# A nanobody against a bacterial plasmid addiction poison protein

Target, a bacterial plasmid addiction system poison protein: MKYQCIFTKNAEKEFSKIDSYQQKKIDTWIIHNLKNCIVPRQYGKSLSGQLQRYWSYRVGNYRIICEIDDENKRIYIMTIGHRSDIYDKMIREEDILYETEKIEDEY

Starting nanobody (VHH): QVQLAESGGGLVQPGGSLRLSCSASGGTFRFFTMGWYRQAPGKQRELVASIASGSSPDTNYADSVKGRFTISRDNVEKRVYLEMNNLKPEDTAVYYCNANEDGVDYWGQGTQVTVSS

The two are predicted to dock like this:
Amino acid sequence: MKYQCIFTKNAEKEFSKIDSYQQKKIDTWIIHNLKNCIVPRQYGKSLSGQLQRYWSYRVGNYRIICEIDDENKRIYIMTIGHRSDIYDKMIREEDILYETEKIEDEY
Amino acid sequence: QVQLAESGGGLVQPGGSLRLSCSASGGTFRFFTMGWYRQAPGKQRELVASIASGSSPDTNYADSVKGRFTISRDNVEKRVYLEMNNLKPEDTAVYYCNANEDGVDYWGQGTQVTVSS
Repeated sequence: MKYQCIFTKNAEKEFSKIDSYQQKKIDTWIIHNLKNCIVPRQYGKSLSGQLQRYWSYRVGNYRIICEIDDENKRIYIMTIGHRSDIYDKMIREEDILYETEKIEDEY
Repeated sequence: QVQLAESGGGLVQPGGSLRLSCSASGGTFRFFTMGWYRQAPGKQRELVASIASGSSPDTNYADSVKGRFTISRDNVEKRVYLEMNNLKPEDTAVYYCNANEDGVDYWGQGTQVTVSS
């Protein structure tokens, strides 16, 4: 059963702040490895501590932070950012979970 | 499912301008190739402009609209736009928003553009 890859509104906003060259590399990686994938955890790793529910993929110096919903076969891309600041930003931005519920209603 | 809604059509004089907007819901907008098509009475639907998926997407235009029309997209707001300048009577048609993902087409209901004095 294939997984659907879904960007949250926060992920789209954060992604738009990244320069166009890096955006293209990240888009290409997502399309080839996550879109319609069967094994979403073939790449990446779980985060630890208070972020342990998230799955992280690496593309160069950037991280794609996801929540994987196995029941509905969906990979929610919650945010994308540079490795140097993405985890501190996630701790400040508790609303990421709220965006997942809104996305399901819209899609 | 994927739903598309056009707006911005209307009546305009030759030489005038209009901006069409299409909002998308369902699916993952970033992965769609978006397009505008138009159909005049008694004619086949024709591609006006298309914009590829992703962040720095390639655009294509029908020869009849090059230099006058500009397609753009906003992945955050899930919208595609068509800026139409220097409109001519032959641009009169119903304009349709189109989304394509993996060979599957989705269509809006269309918006009427009429260029007449």

The site on the target combines strand residues Gln4 to Phe7, helical residues Lys9, Glu12, Lys13, Phe15, Ser20, Gln23, Asp27, Ile30 and Ile31, and loop residues Lys35, Asn36 and Tyr107. Numbering is sequential along each chain and follows no antibody scheme.

All structures and binding effects here are a prediction model's plausible guesses, and none is measured. Every substitution is in the nanobody, and each mutant is compared with the parent sequence, the best design up to that point.

## CDR2 and CDR1

Serine 56 to glycine, in CDR2, is computed to be favorable, and this mutant becomes the parent sequence. Ser56 only grazes target Ser20 and Lys24, and Gly56 has no lasting contact. Elsewhere, the binder's Thr28 now rests against target Phe7. A more flexible CDR2 may let the neighboring loop settle closer.

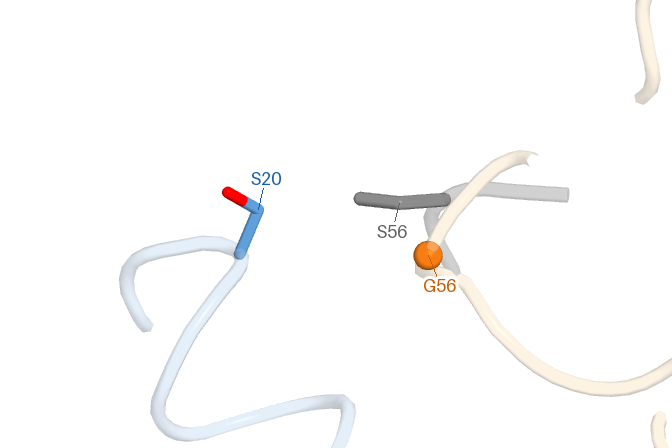
Serine 56 to glycine near target Ser20, with the old side chain gray, the new residue orange and the target blue. Throughout, dashed lines are the polar contacts of just the one model drawn; the text follows the consensus of the predictions, so the two can differ.

Phenylalanine 31 to aspartate, in CDR1, is predicted to be severely damaging. The parent's ring lies among target Cys5, Phe7, Ile30, Ile31 and Lys35, whereas the mutant has no reliable bound position. A small, charged carboxylate is costly to strip of water and probably cannot fill this largely hydrophobic patch.

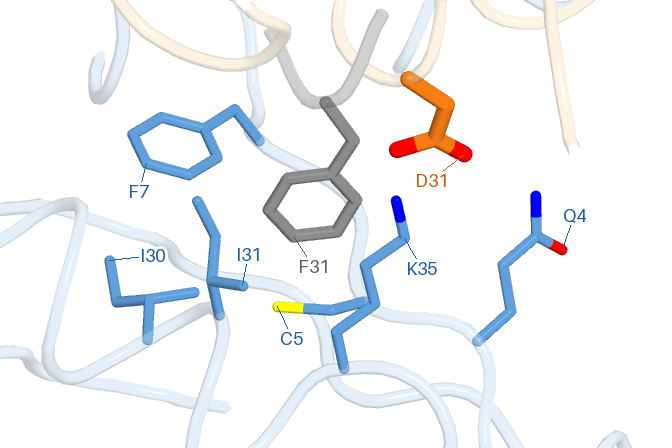
Phenylalanine 31 to aspartate among target Cys5, Phe7, Ile30, Ile31 and Lys35.

With serine 55 to asparagine and proline 57 to glycine, both in CDR2, the modelled interface improves, and the pair is carried forward. Ser55 hydrogen-bonds to target Gln23 and Asp27, while Asn55 merely brushes them, along with Ser20 and Lys24. Neither residue at 57 has a steady contact. Lost hydrogen bonds do not explain a gain; added loop freedom might, but neither substitution can be credited alone.

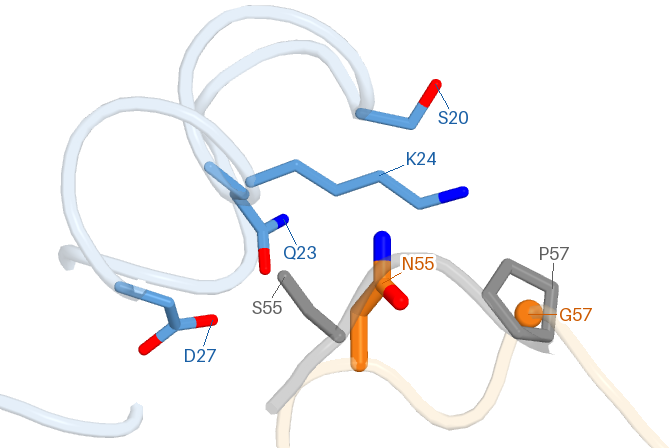
Serine 55 to asparagine and proline 57 to glycine, with target Ser20, Gln23, Lys24 and Asp27.

## CDR3 and the start of CDR2

Predicted affinity decreases sharply with glutamate 101 to aspartate, in CDR3. Both acids form a salt bridge with target Lys35, but only glutamate also lies against the lysine. Aspartate is one methylene shorter, which suggests that reach matters here as well as charge.

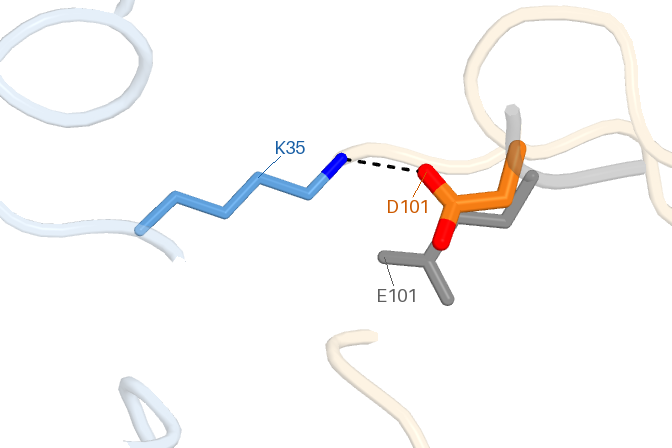
Glutamate 101 to aspartate beside target Lys35.

Alanine 52 to threonine, in CDR2, is computed to be highly unfavorable. Neither residue is in steady touch with the target, so the contacts offer no explanation. The branched side chain may crowd the nanobody's own loops.

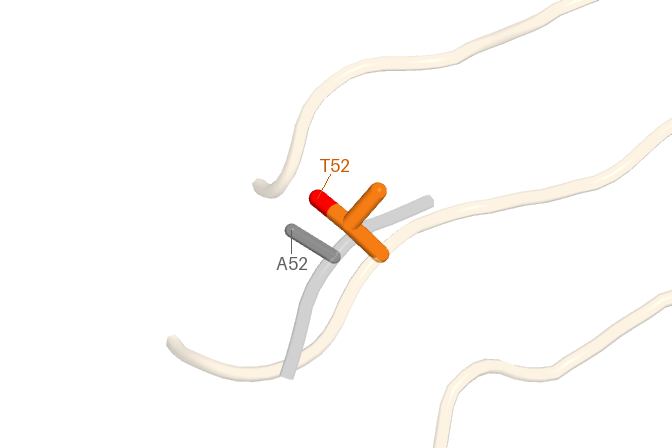
Alanine 52 to threonine, with no target residue close enough to draw.

Combining serine 53 to proline with glutamate 101 to aspartate is expected to reduce affinity greatly. Pro53 skims target Ile31, and Asp101 again keeps only the salt bridge to target Lys35. The binder's Asn55 gains a hydrogen bond to target Gln23 as its Arg30 loses one, and its Thr28 leaves target Phe7. Asp101 is very damaging by itself, so this says little about the proline.

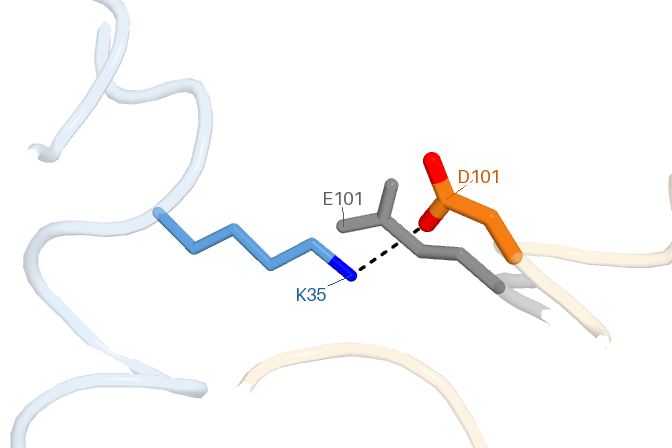
Glutamate 101 to aspartate in the double mutant, beside target Lys35.

## CDR1 and the neighboring loops

The modelled interface deteriorates drastically with arginine 30 to serine, phenylalanine 31 to glutamine and asparagine 55 to serine. In the parent, Arg30 lies along target Phe7, Glu12 and Phe15, forms salt bridges with Glu12 and Asp27, and hydrogen-bonds to Gln23. The mutant gives up both that side chain and the adjacent ring, and it cannot be placed with confidence. The individual costs are not separable.

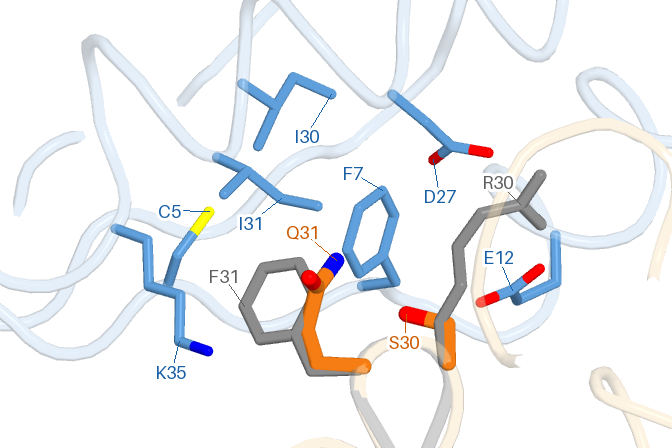
Arginine 30 to serine and phenylalanine 31 to glutamine, overlaid on the parent's pose near target Phe7, Glu12, Asp27 and Ile31.

Phenylalanine 31 to isoleucine is predicted to be very damaging. The side chain stays hydrophobic, yet no dependable complex emerges. The patch around target Phe7, Ile30 and Ile31 seems to need the breadth of a flat ring, which a short, branched chain lacks.

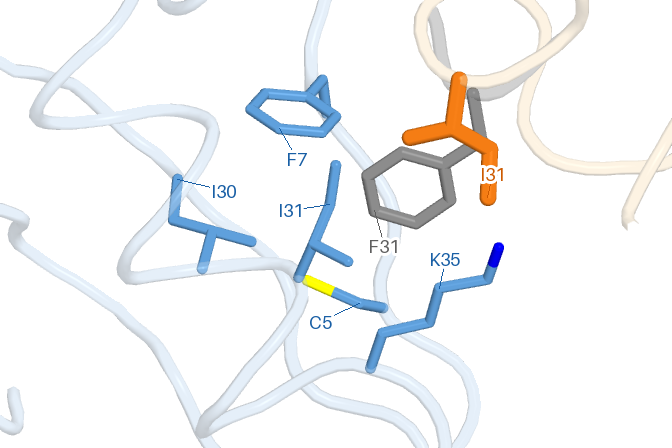
Phenylalanine 31 to isoleucine, overlaid on the parent's pose among target Cys5, Phe7, Ile30, Ile31 and Lys35.

For threonine 28 to isoleucine, in CDR1, predicted affinity decreases steeply. Thr28 hydrogen-bonds to the backbone of target Cys5 and rests against Phe7. Isoleucine touches both residues but has no hydroxyl, so the strand's backbone probably loses a partner that nonpolar contact cannot replace.

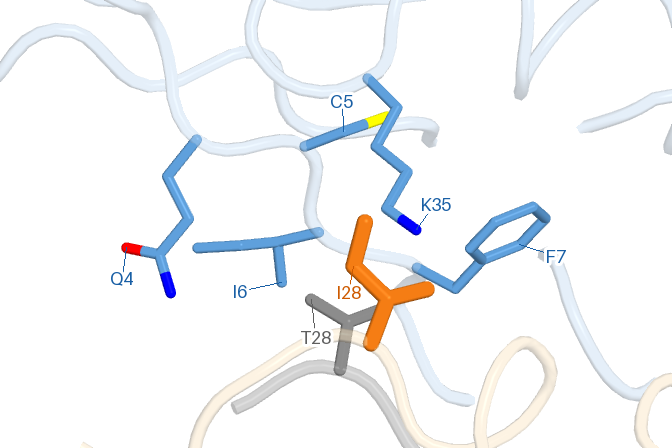
Threonine 28 to isoleucine beside target Gln4, Cys5, Ile6 and Phe7.

Asparagine 100 to glutamine, in CDR3, is predicted to be tolerated, with essentially no change, and the parent sequence stays. Neither amide engages the target steadily, which fits the neutral result.

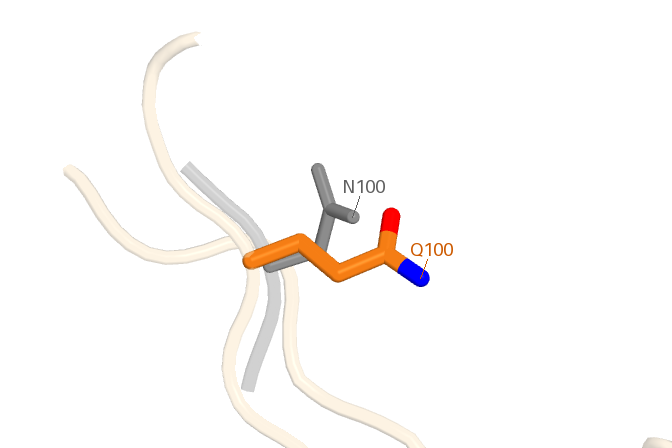
Asparagine 100 to glutamine, with no target residue within drawing range.

A mutant with arginine 30 to phenylalanine, phenylalanine 31 to leucine and glutamate 101 to tyrosine is computed to be strongly unfavorable. Its bound position is uncertain. It removes the charges paired with target Glu12, Asp27 and Lys35 and moves the ring one position along the loop. Hydrophobic bulk apparently does not compensate, although no single substitution can be blamed.

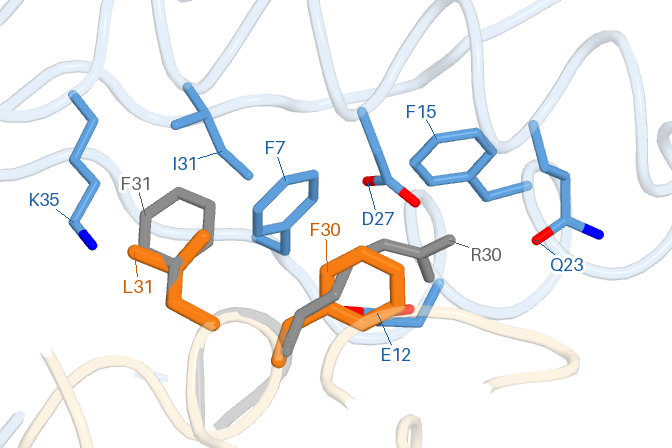
Arginine 30 to phenylalanine and phenylalanine 31 to leucine, overlaid on the parent's pose near target Phe7, Glu12, Phe15, Asp27 and Ile31.

Glycine 26 to valine, in CDR1, is expected to reduce affinity substantially. Gly26 has no stable contact, and Val26 only just reaches target Glu104. The binder's Thr28 loses its hold on target Cys5 and Phe7, and the hydrogen bond to target Gln23 passes from Arg30 to Asn55. Glycine may permit a backbone shape that holds CDR1 against the strand.

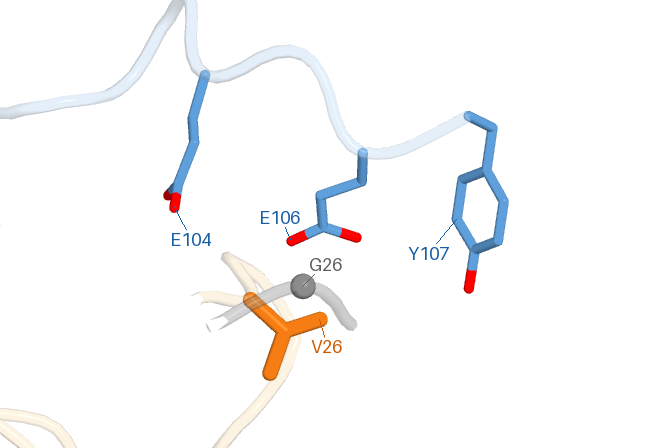
Glycine 26 to valine near target Glu104, Glu106 and Tyr107.

## Loops facing target Gln23 and Asp27

With glycine 54 to leucine and asparagine 55 to serine, the modelled interface deteriorates markedly. Gly54 lightly touches target Asp27, whereas Leu54 presses against Asp27 and Ile31. Ser55 restores its hydrogen bonds to target Gln23 and Asp27, but the binder's Arg30 loses its bond to Gln23. A closer CDR2 may compete with the arginine, so added contact need not help.

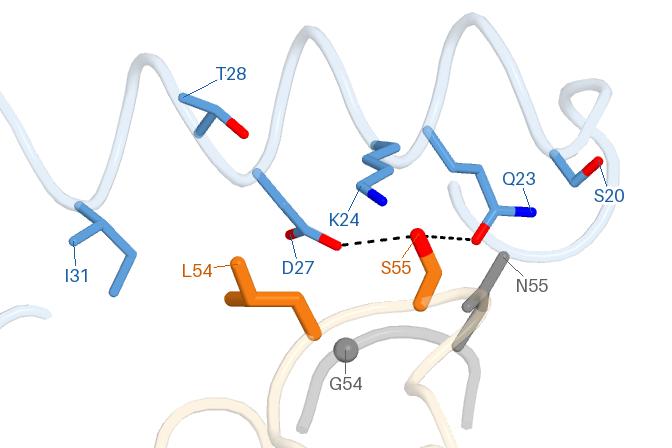
Glycine 54 to leucine and asparagine 55 to serine, with target Gln23, Lys24, Asp27 and Ile31.

Arginine 30 to tyrosine, phenylalanine 31 to glycine and aspartate 102 to glutamine are together predicted to be severely damaging. No trustworthy binding arrangement results. The mutant lacks the arginine's charge, the ring at 31 and the salt bridge from Asp102 to target Lys35, and any of these losses could contribute.

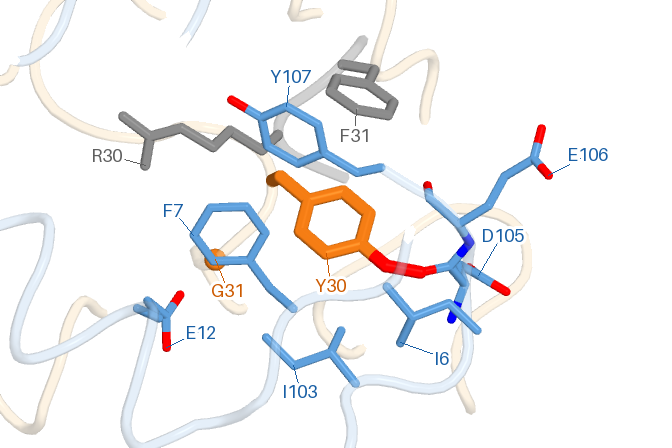
Arginine 30 to tyrosine and phenylalanine 31 to glycine, with target Ile6, Phe7, Glu12 and Tyr107.

Predicted affinity decreases with serine 53 to glycine, asparagine 55 to serine and glycine 56 to serine. Positions 53 and 56 remain out of steady contact. Ser55 rests on target Gln23 and hydrogen-bonds to the Lys24 backbone and to Asp27, while the binder's Phe31 trades contact with target Cys5 for Asp27. This shift of the ring may matter, as may undoing the earlier favorable Gly56.

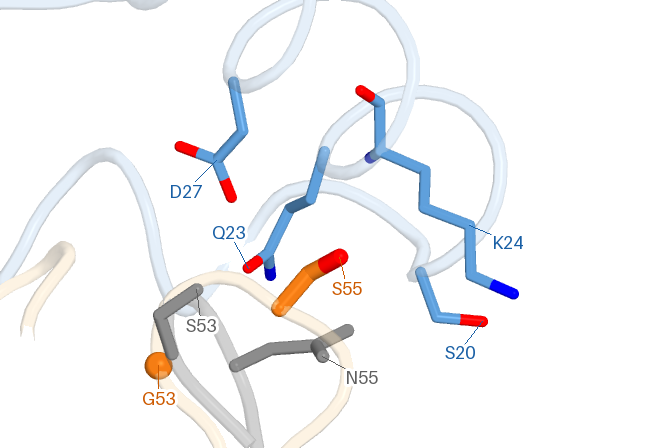
Serine 53 to glycine and asparagine 55 to serine, with target Ser20, Gln23, Lys24 and Asp27.

## CDR1 along the target strand

The combination of glycine 26 to methionine, threonine 28 to methionine and arginine 30 to serine is computed to be highly unfavorable. The mutant finds no convincing position on the target. Phe31 remains, but the ring seems insufficient without the flexible glycine, the hydroxyl facing target Cys5 and the charge facing target Glu12 and Asp27.

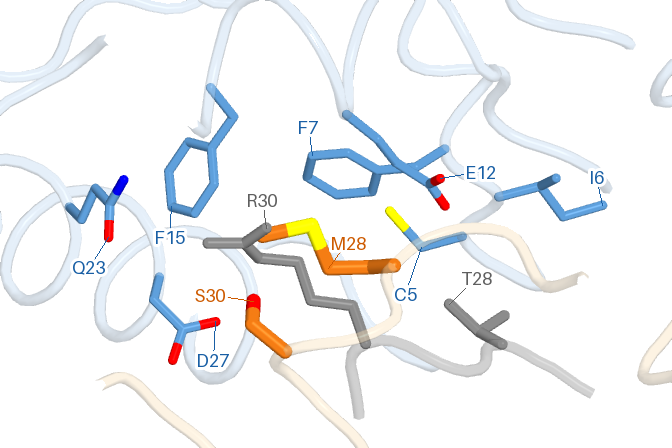
Threonine 28 to methionine and arginine 30 to serine, with target Cys5, Phe7, Glu12, Phe15 and Asp27.

Threonine 28 to tyrosine, arginine 30 to histidine and glycine 54 to aspartate are jointly expected to reduce affinity by a wide margin. Tyr28 hydrogen-bonds to target Gln4 and lies against Gln4 and Ile6, giving up the Cys5 backbone. His30 keeps the contacts with target Phe7, Glu12 and Phe15, but the salt bridges become ordinary hydrogen bonds and the Gln23 bond disappears. Asp54 grazes target Lys24 and Asp27, the latter a like charge. Each change is a plausible cost.

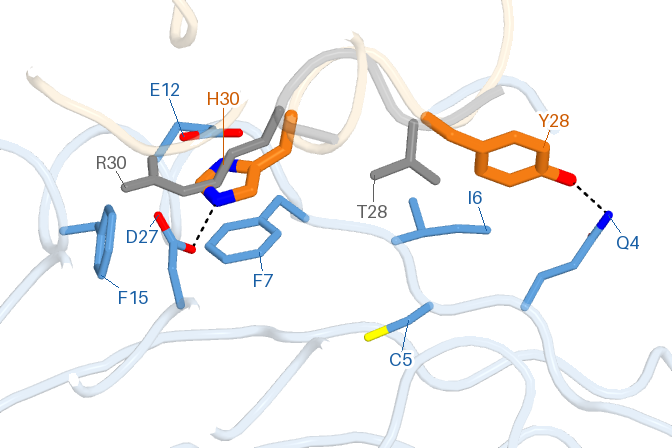
Threonine 28 to tyrosine and arginine 30 to histidine, with target Gln4, Ile6, Phe7, Glu12, Phe15 and Asp27.

## Positions across the CDRs

Threonine 33 to lysine in CDR1, serine 53 to proline in CDR2 and valine 104 to glutamate in CDR3 are together predicted to be advantageous, and this mutant becomes the parent sequence. None of these positions holds a steady target contact before or after, so the contacts leave the gain unexplained. Loop shape or charge distribution may be involved. Pro53 is at least acceptable here, with Glu101 retained.

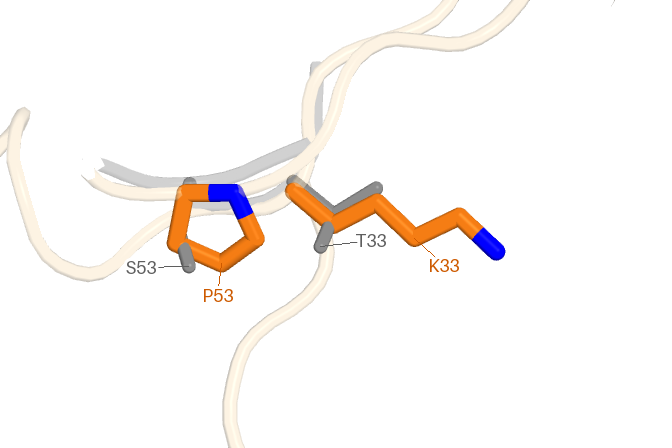
Threonine 33 to lysine and serine 53 to proline, with no target residue near enough to show.

With phenylalanine 31 to tyrosine, asparagine 55 to serine and glutamate 101 to glutamine, predicted affinity decreases greatly. Tyr31 stays against target Phe7, Ile30 and Ile31 and hydrogen-bonds to Asp27, but leaves Cys5 and Lys35. Ser55, like Asn55, makes only glancing contact. Neutral Gln101 loses the salt bridge and scarcely reaches target Lys35. The weakened grip on that lysine is a likely cost, though the substitutions cannot be separated.

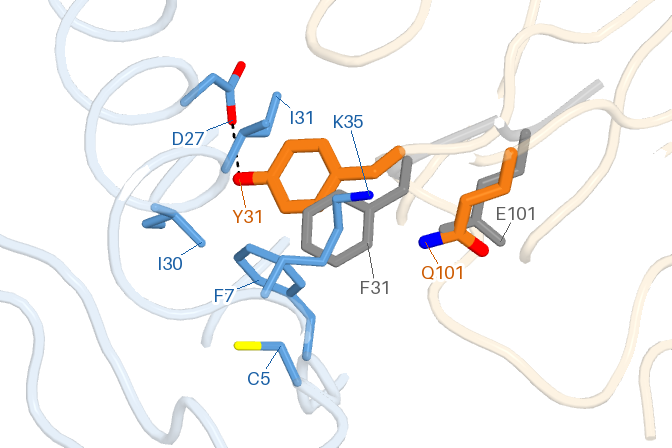
Phenylalanine 31 to tyrosine and glutamate 101 to glutamine, with target Phe7, Asp27, Ile30, Ile31 and Lys35.

## The resulting complex

The best design overall carries Lys33, Pro53, Asn55, Gly56, Gly57 and Glu104. It is computed to be far more favorable than the starting nanobody, and its interface is predicted with confidence.

Best sequence: QVQLAESGGGLVQPGGSLRLSCSASGGTFRFFKMGWYRQAPGKQRELVASIAPGNGGDTNYADSVKGRFTISRDNVEKRVYLEMNNLKPEDTAVYYCNANEDGEDYWGQGTQVTVSS

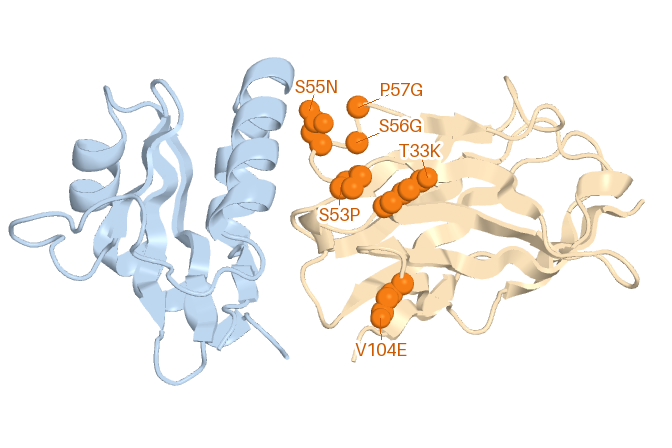
The whole final complex, with the target pale blue, the binder pale orange and side chains that differ from the start as orange spheres.

## What the predictions favor

The predictions favor an interface centered on CDR1. Binder position 31 suits phenylalanine, set into the hydrophobic patch around target Cys5, Phe7, Ile30 and Ile31. Position 28 suits threonine, whose hydroxyl can meet the target's Cys5 backbone. Position 30 appears to need arginine, long enough to lie along target Phe7 and Phe15 and charged to pair with Glu12 and Asp27, although it is only ever replaced alongside other residues.

Acidic side chains meet the target's lysines. The binder's Glu101 and Asp102 pair with Lys35, with glutamate's length preferred at 101. In the framework, Glu77 pairs with target Lys9, Val76 lies against Lys9, Glu12 and Lys13, and Asn75 touches Glu12; these framework positions are untested.

The modelled gains come from residues with little direct contact, notably a glycine-rich CDR2 that sits lightly on the target. The predictions argue against enlarging the binder's Gly26 or Ala52, shortening Glu101, or removing the Thr28 hydroxyl or the Phe31 ring. They also give no support to adding CDR2 contacts at the expense of those made by CDR1.